Antibody Fv design against 2-iminobutanoate/2-iminopropanoate deaminase

The target is 2-iminobutanoate/2-iminopropanoate deaminase: MSSLVRKVISTAKAPAAIGPYSQAVQVDRTVYVSGQVGLDPSSGKLVPGGVVEETKQALTNMGEILKAAGCDFTNVVKTTVLLADMNDFTTVNEIYKQYFKSNFPARAAYQVAALPLGSRVEIEAIAVQGPLSIATL

The starting Fv, numbered sequentially along each chain: VH: EVTLKESGPALVKPTQTLTLTCTFSGFSPNELYHYDGWIRQPPGKALEWLANINYFGDKYYNPSLKNRLTISKDTSKNQVVLTMTNMDPVDTATYYCARSGGAGTDVWGQGTMVTVSS VL: DIQMTQSPSSLSASVGDRVTITCLASEDITDYLAWYQQKPGKAPKLLIYAADDLESGVPSRFSGSGSGTDYTLTISSLQPEDFATYYCQQLYSKLRTFGGGTKVEIK

Structure prediction before any mutation:
Amino acid sequence: MSSLVRKVISTAKAPAAIGPYSQAVQVDRTVYVSGQVGLDPSSGKLVPGGVVEETKQALTNMGEILKAAGCDFTNVVKTTVLLADMNDFTTVNEIYKQYFKSNFPARAAYQVAALPLGSRVEIEAIAVQGPLSIATL
Amino acid sequence: EVTLKESGPALVKPTQTLTLTCTFSGFSPNELYHYDGWIRQPPGKALEWLANINYFGDKYYNPSLKNRLTISKDTSKNQVVLTMTNMDPVDTATYYCARSGGAGTDVWGQGTMVTVSS
Amino acid sequence: DIQMTQSPSSLSASVGDRVTITCLASEDITDYLAWYQQKPGKAPKLLIYAADDLESGVPSRFSGSGSGTDYTLTISSLQPEDFATYYCQQLYSKLRTFGGGTKVEIK
Repeated sequence: MSSLVRKVISTAKAPAAIGPYSQAVQVDRTVYVSGQVGLDPSSGKLVPGGVVEETKQALTNMGEILKAAGCDFTNVVKTTVLLADMNDFTTVNEIYKQYFKSNFPARAAYQVAALPLGSRVEIEAIAVQGPLSIATL
Repeated sequence: EVTLKESGPALVKPTQTLTLTCTFSGFSPNELYHYDGWIRQPPGKALEWLANINYFGDKYYNPSLKNRLTISKDTSKNQVVLTMTNMDPVDTATYYCARSGGAGTDVWGQGTMVTVSS
Repeated sequence: DIQMTQSPSSLSASVGDRVTITCLASEDITDYLAWYQQKPGKAPKLLIYAADDLESGVPSRFSGSGSGTDYTLTISSLQPEDFATYYCQQLYSKLRTFGGGTKVEIK
């Protein structure tokens, strides 16, 4: 008889959700973070510097949304990395490792035909709130 | 590099309809995540937000002026148009077009003074 | 509709003074607040977005603080070019609202 609560996560510190989507949606302890591109949250424009700077900014934007949901990168259990060009994957991966340092999320990574605004990278995430215990054998 | 320029009449008679056009200059493929709109300022008084329109054409109006305002966008001309009906001398103000993100209004036109008198 | 109460409406200060301006929102606006500087005859200029983030090119003597309903703009050491009118604006609602403004004058 009880229903789950659906909560919209919003922060002024990440690019606004201008369109029919939310920055993130929480159900129970699970947080579904919208795909982030390298947008400067104040100007709404892609940061200069190509895939390197866009990846840093996309992960910074994700970090702000996670924080608004009471999470950080250690709460992330799944990522999807969308690339404009698969040749950029090694570069993106080196930056990714600066944010996801241990107990890495499950991940899919692949090239797409196009990304919003001509972005070089887009990263979405699923996170789980609360302290997460690491299972041992 | 996005710049905004207001155009329209400098003088309007009471009861007439004001039409203001904002023309955007600067070519950017990154215009999806903004609101474009209008803010006015009577001489010596505070800023008053009037209306916004987003990329998808969703429109938002100041509730106190809602019955008098219409905002529209012509993407082929890079223009946002404000129409305000039944003008009155109290509507004399500088009218700015502006572009905002979700957390601040970072691009402003120079403003255009509109005087309402007989 | 979210109302913004800005105070003081005016103040007199000397070069070098610390100046503090406040805005109170009628409801929690969750850091969706911007601060603007306006000089006579000019369009407003964005100083602070998202409550405490400094816009590019704005001097570090400007800072924003606060949360919830209570927000503050601070000028740590007033300079001659800082004599202007300052406005806050909430962007939490799609129906934007400005504070009444604060005129900062030479004492």

All structures here are predicted, and every binding outcome is computed from them rather than measured.

The first candidate combines heavy G101S in CDR-H3 with light E55Q in CDR-L2. Heavy G101 has no consistent contact with the target, while light E55 hydrogen-bonds to target S42. With both swaps, predicted affinity increases relative to the starting design. The new serine hydrogen-bonds to the backbone of target S42, light Q55 keeps its bond to that residue, and heavy F56 gains contact with target I18. The added hydroxyl may help secure this target loop, although this candidate cannot separate the two swaps. Both carry forward into the baseline, the best design so far.

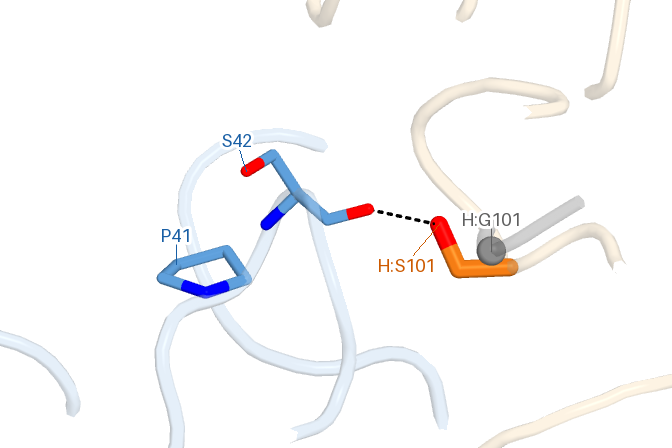
Heavy G101S beside target P41 and S42, with the old side chain in gray, the new one in orange and target residues in blue. Here and below, any dashes link polar atoms that lie close in one sampled model; the text follows the consensus of the predictions, so the two can differ.

Light T30F changes a CDR-L1 threonine that only grazes target S10 and A12. The swap makes for a far worse predicted binder, and the baseline stays. The model cannot place this candidate reliably, so its contacts are unknown. A phenyl ring may be too large for this edge of the interface.

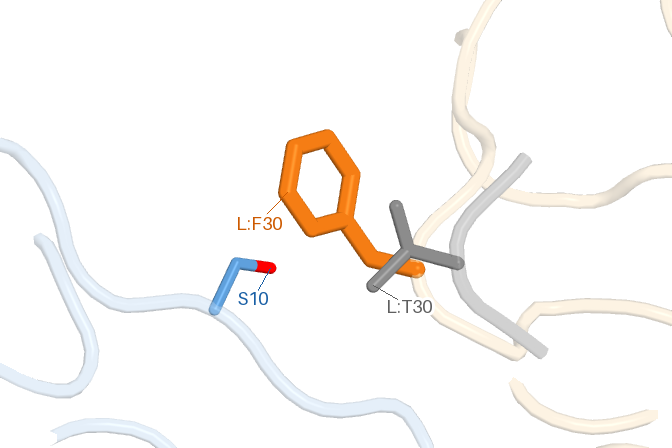
Light T30F, shown with target S10.

The next candidate pairs heavy F56W with heavy A103G. In CDR-H2, F56 lies against target I18, G19 and P20; in CDR-H3, A103 brushes target A12 and P41. Binding drops sharply, per the model, and neither swap is kept. No dependable pose emerges. The indole might fit poorly where the phenyl ring sits, or the glycine might loosen CDR-H3, but neither can be singled out.

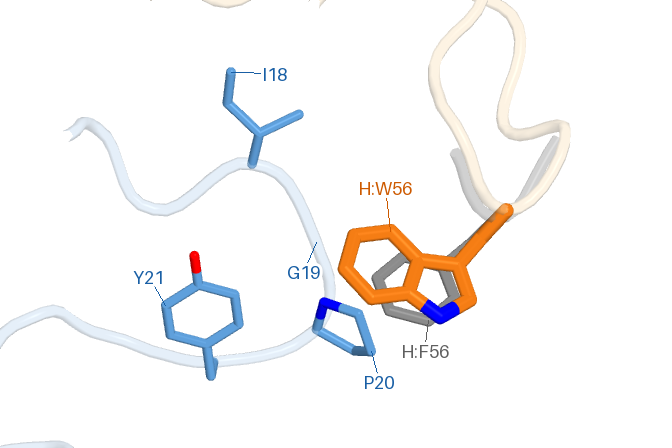
Heavy F56W, shown with target I18, G19, P20 and Y21.

Light R96Y replaces a CDR-L3 arginine that has no lasting contact with the target. The candidate is predicted to be neither stronger nor weaker than the baseline, which keeps its arginine. Tyrosine does not engage the target either, which probably explains why trading a charge for a ring matters so little.

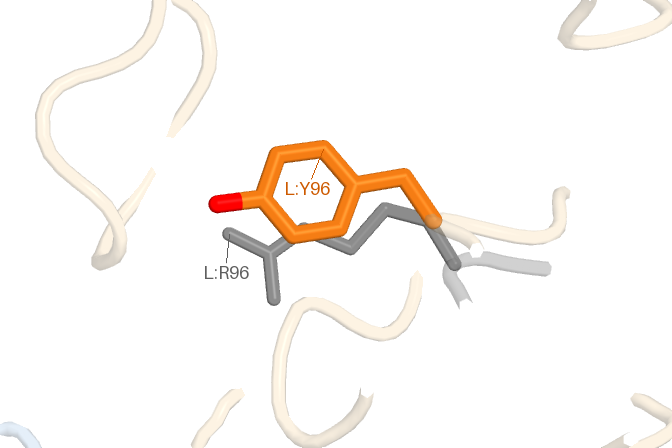
Light R96Y, with no target residue near enough to draw.

Heavy H34N alters a CDR-H1 histidine that hydrogen-bonds to the backbone of target S43 and rests against target G44. Predicted affinity roughly matches the baseline, and the swap is not adopted. Asparagine preserves the hydrogen bond but gives up the contact with target G44. A smaller polar side chain thus seems able to do the same job.

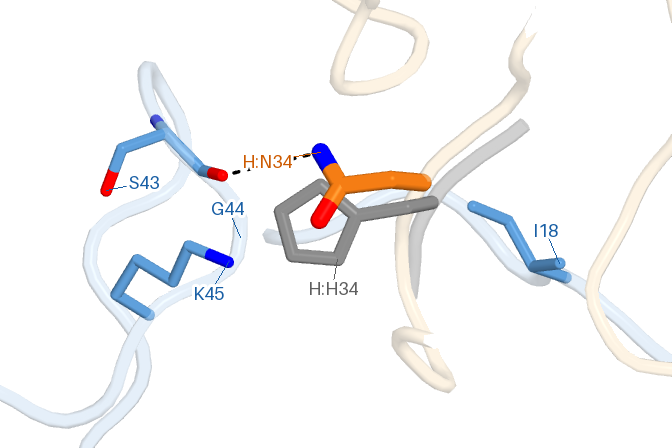
Heavy H34N, shown with target I18, S43, G44 and K45.

Light Y49N changes a framework tyrosine that sits against target S42. In the model, this makes for a much worse binder, so the tyrosine stays. The complex is too uncertain to show what asparagine touches. The broad ring plausibly supports the target loop in a way that a short amide cannot, even from outside the CDRs.

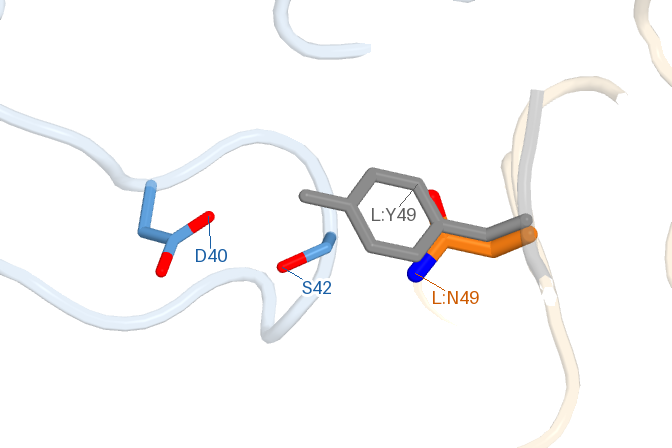
Light Y49N, shown with target D40 and S42.

Heavy A103L enlarges the CDR-H3 alanine that just reaches target A12 and P41. Modelled binding rises, and this candidate becomes the baseline. Leucine settles against target A12, A16 and P41, turning glancing contacts into real packing. These residues offer a small nonpolar patch spanning two target loops, and the longer aliphatic side chain probably covers it more fully.

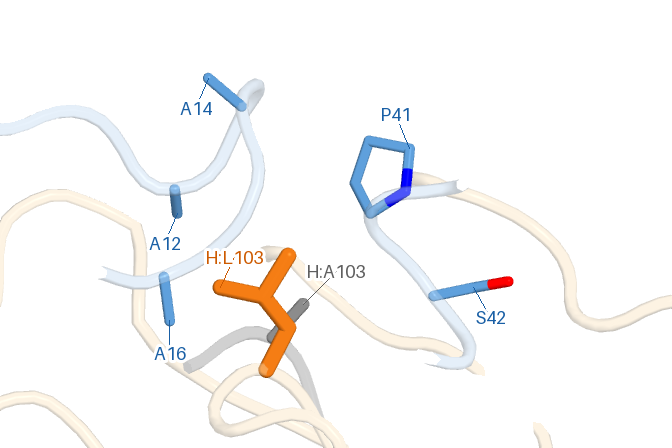
Heavy A103L, shown with target A12, A14, A16, P41 and S42.

Heavy S101L replaces a serine that, in this baseline, hydrogen-bonds to the backbone of target P41 and S42 and lies against target S43. The candidate is predicted to be the weaker binder and is set aside. Leucine still touches target S43, but the hydrogen bonds disappear, and light A50 loses its packing against target K13. The exposed target backbone appears to need a polar partner more than extra nonpolar surface.

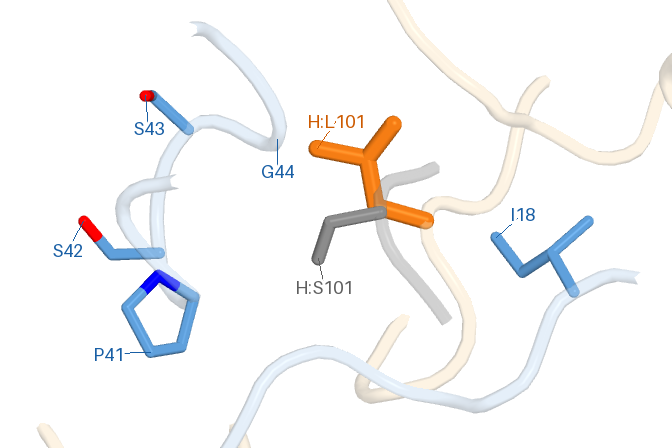
Heavy S101L, shown with target I18, P41, S42, S43 and G44.

Light A50W changes a CDR-L2 alanine that nestles against target A12 and K13 and forms a backbone hydrogen bond with that lysine. Predicted affinity falls far below the baseline, so the alanine is retained. The model finds no trustworthy placement for the candidate. With alanine already so close to the target, there is probably no room for an indole.

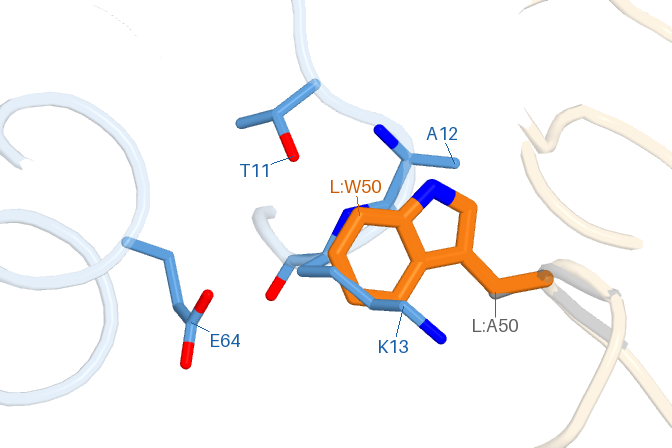
Light A50W laid onto the baseline's pose, with target T11, A12, K13 and E64.

Heavy L32W replaces a CDR-H1 leucine that currently leans on target G44 and K45. The swap makes for an essentially unchanged binder in the prediction and is not carried forward. Tryptophan meets the same target residues. The position seems to have room for a large ring but little extra for it to grip.

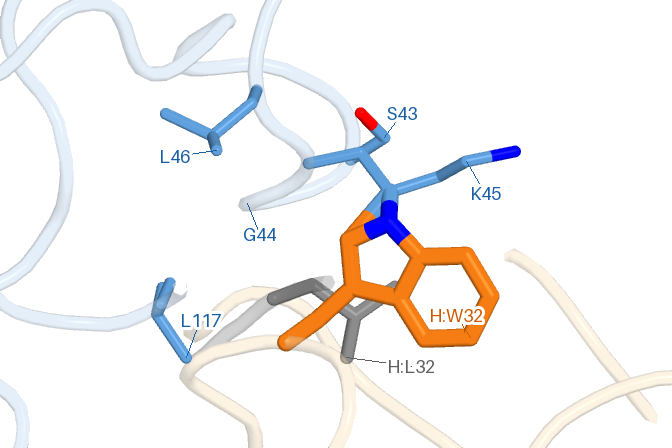
Heavy L32W, shown with target S43, G44, K45, L46 and L117.

Heavy L32K changes the same leucine, again starting from its contacts with target G44 and K45. Binding drops, per the model, and leucine remains. The lysine leaves those partners and only skims target L117, while light A50 no longer packs against target K13. Lost packing is a plausible cause; this candidate does not establish whether the positive charge itself matters.

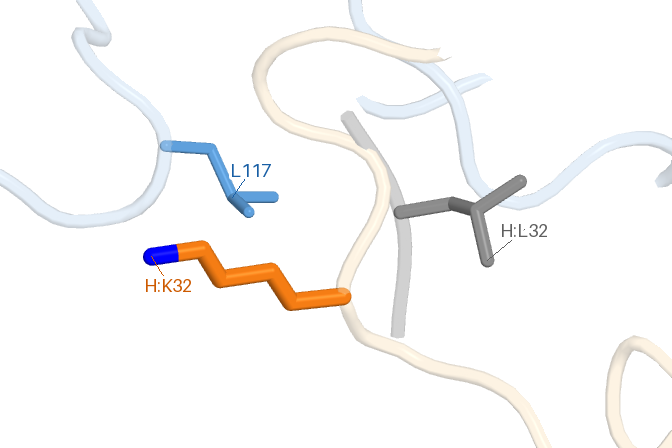
Heavy L32K near target L117, with the baseline binder laid onto the new pose.

Another candidate combines heavy L32R with light Y32W. Heavy L32 rests on target G44 and K45. Light Y32, in CDR-L1, hydrogen-bonds to target S10 and the backbone of target T11, and lies against target T11 and A12. The pair is predicted to bind neither more strongly nor more weakly, so the baseline stands. Heavy R32 keeps the leucine's contacts and adds a hydrogen bond to the backbone of target S43, suggesting that a positive charge can fit here. Light W32 loses the tyrosine's hydrogen bonds but extends its packing to target A16, and heavy S101 stops packing against target S43. Gains and losses may cancel, or each swap may be nearly neutral.

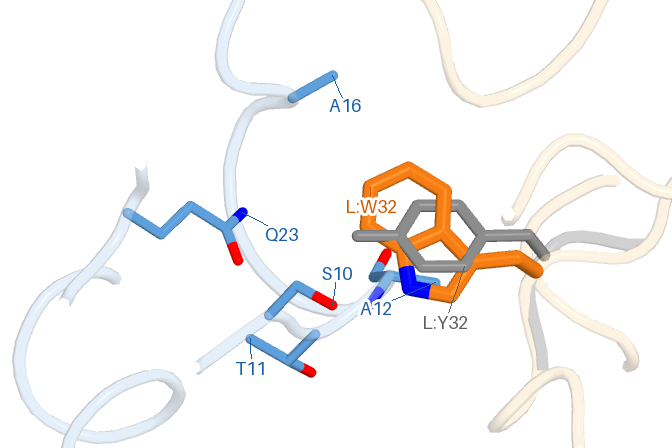
Light Y32W, shown with target S10, T11, A12, A16 and Q23.

Heavy S101G restores the starting glycine in place of the serine that bonds to the backbone of target P41 and S42 and touches target S43. Computed affinity decreases greatly relative to the baseline, which keeps serine. Glycine loses those contacts and makes only a faint one with target I18. Heavy F56 shifts from target I18 to P20, and light A50 loses packing against target K13. Because light Q55 is still present, this candidate isolates the serine. Together with the leucine result at heavy 101, it points to the hydroxyl as the useful feature.

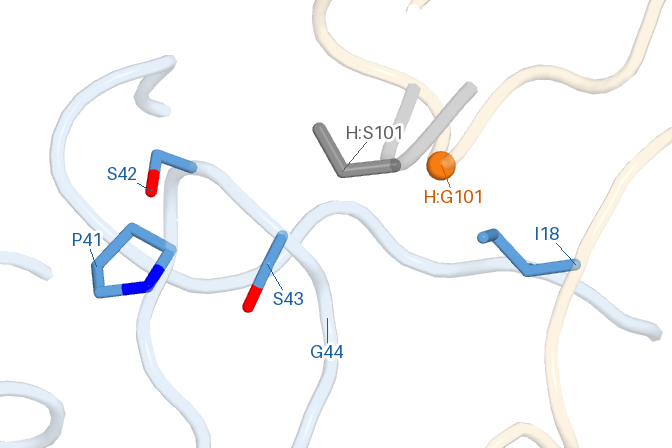
Heavy S101G, shown with target I18, P41, S42, S43 and G44.

Heavy G57D changes a CDR-H2 glycine with no regular target contact. The swap makes for a better predicted binder and joins the baseline. The aspartate has no regular contact either. Elsewhere, heavy Y33 gains target P116, and heavy Y33 and F56 both lose target I18. An indirect effect on loop shape is possible, but the contacts do not explain the gain.

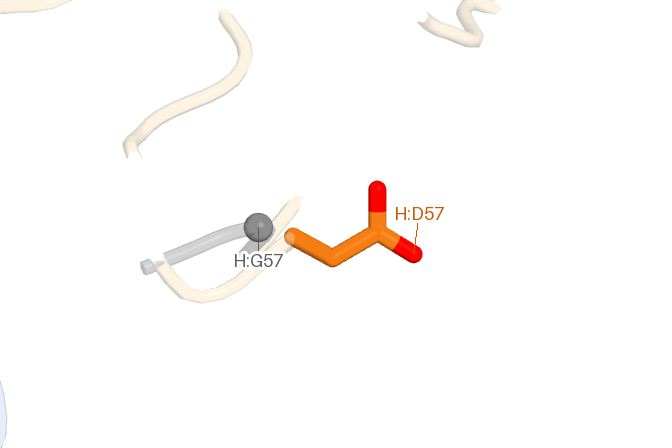
Heavy G57D, with no target residue near enough to draw.

Heavy G102M adds a side chain to a CDR-H3 glycine in light contact with target A16 and I18. Modelled binding drops steeply, and the swap is discarded. No reliable bound structure is available to inspect. Methionine may crowd the target, or the loop may need a backbone shape that glycine adopts more easily.

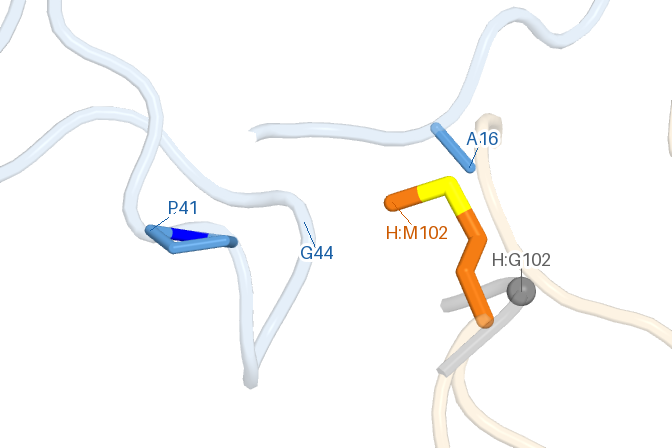
Heavy G102M, shown with target A16, P41 and G44.

Heavy Y35G replaces a CDR-H1 tyrosine that presses against target I18. This candidate is predicted to be by far the weaker binder, leaving the baseline as it is. Its position on the target is unresolved. Removing the ring probably takes away a nonpolar seat for target I18 and may also unsettle the neighboring antibody loops.

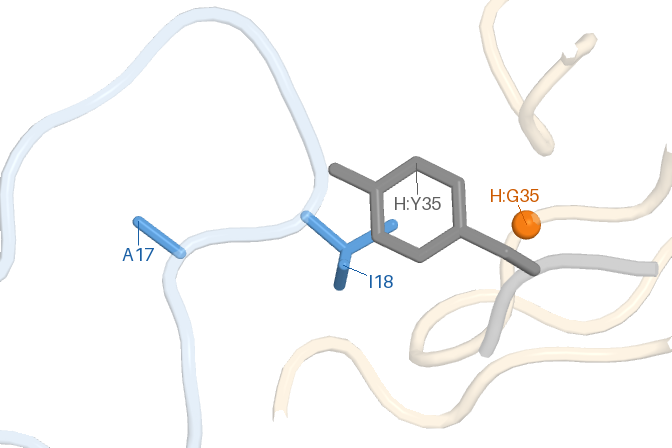
Heavy Y35G, shown with target A17 and I18.

The best design overall carries heavy G57D, G101S and A103L together with light E55Q. It is predicted to bind far better than the starting Fv, with moderate confidence in the modelled interface. Its sequence is: VH: EVTLKESGPALVKPTQTLTLTCTFSGFSPNELYHYDGWIRQPPGKALEWLANINYFDDKYYNPSLKNRLTISKDTSKNQVVLTMTNMDPVDTATYYCARSSGLGTDVWGQGTMVTVSS VL: DIQMTQSPSSLSASVGDRVTITCLASEDITDYLAWYQQKPGKAPKLLIYAADDLQSGVPSRFSGSGSGTDYTLTISSLQPEDFATYYCQQLYSKLRTFGGGTKVEIK

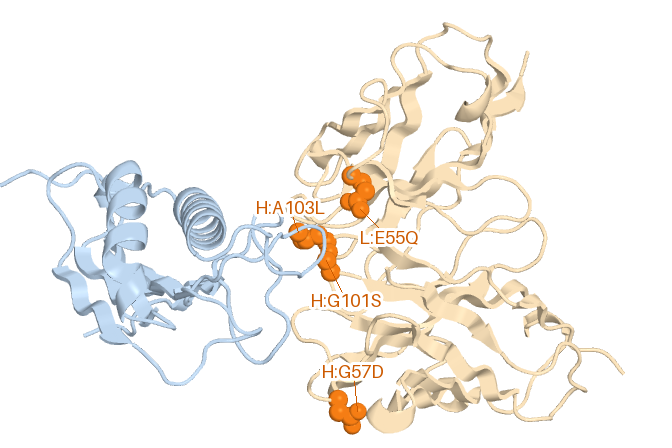
The whole final complex, with the target in pale blue, the binder in pale orange and side chains that differ from the start as orange spheres.

Against this target, the predictions favor a binder that spans the loops around target S10 to P20 and L39 to K45, with CDR-H3 between them. Heavy 101 does best with a small hydrogen-bonding side chain, serine, facing the backbone at target S42. Heavy 103 favors leucine over alanine against target A12 and P41, and heavy 102 is best left as glycine. Aspartate is preferred at heavy 57, for reasons that remain unclear.

Around this center, the predictions favor keeping the tyrosines at heavy 35, against target I18, and light 49, against target S42, along with a small residue at light 50. Phenylalanine is the safer choice at heavy 56, over target G19 and P20, although its replacement appears only in a pair. Light D52 and D53 form salt bridges with target K13, and heavy Y33 covers target L39, P116 and L117, but no candidate tests them. There is more freedom at heavy 34, which accepts asparagine, at light 96, which accepts tyrosine, and at heavy 32, where tolerated side chains keep their packing. The predictions argue against bulk at light 30, light 50 and heavy 102, against lysine at heavy 32, and against removing the hydroxyl at heavy 101 or the rings at heavy 35 and light 49.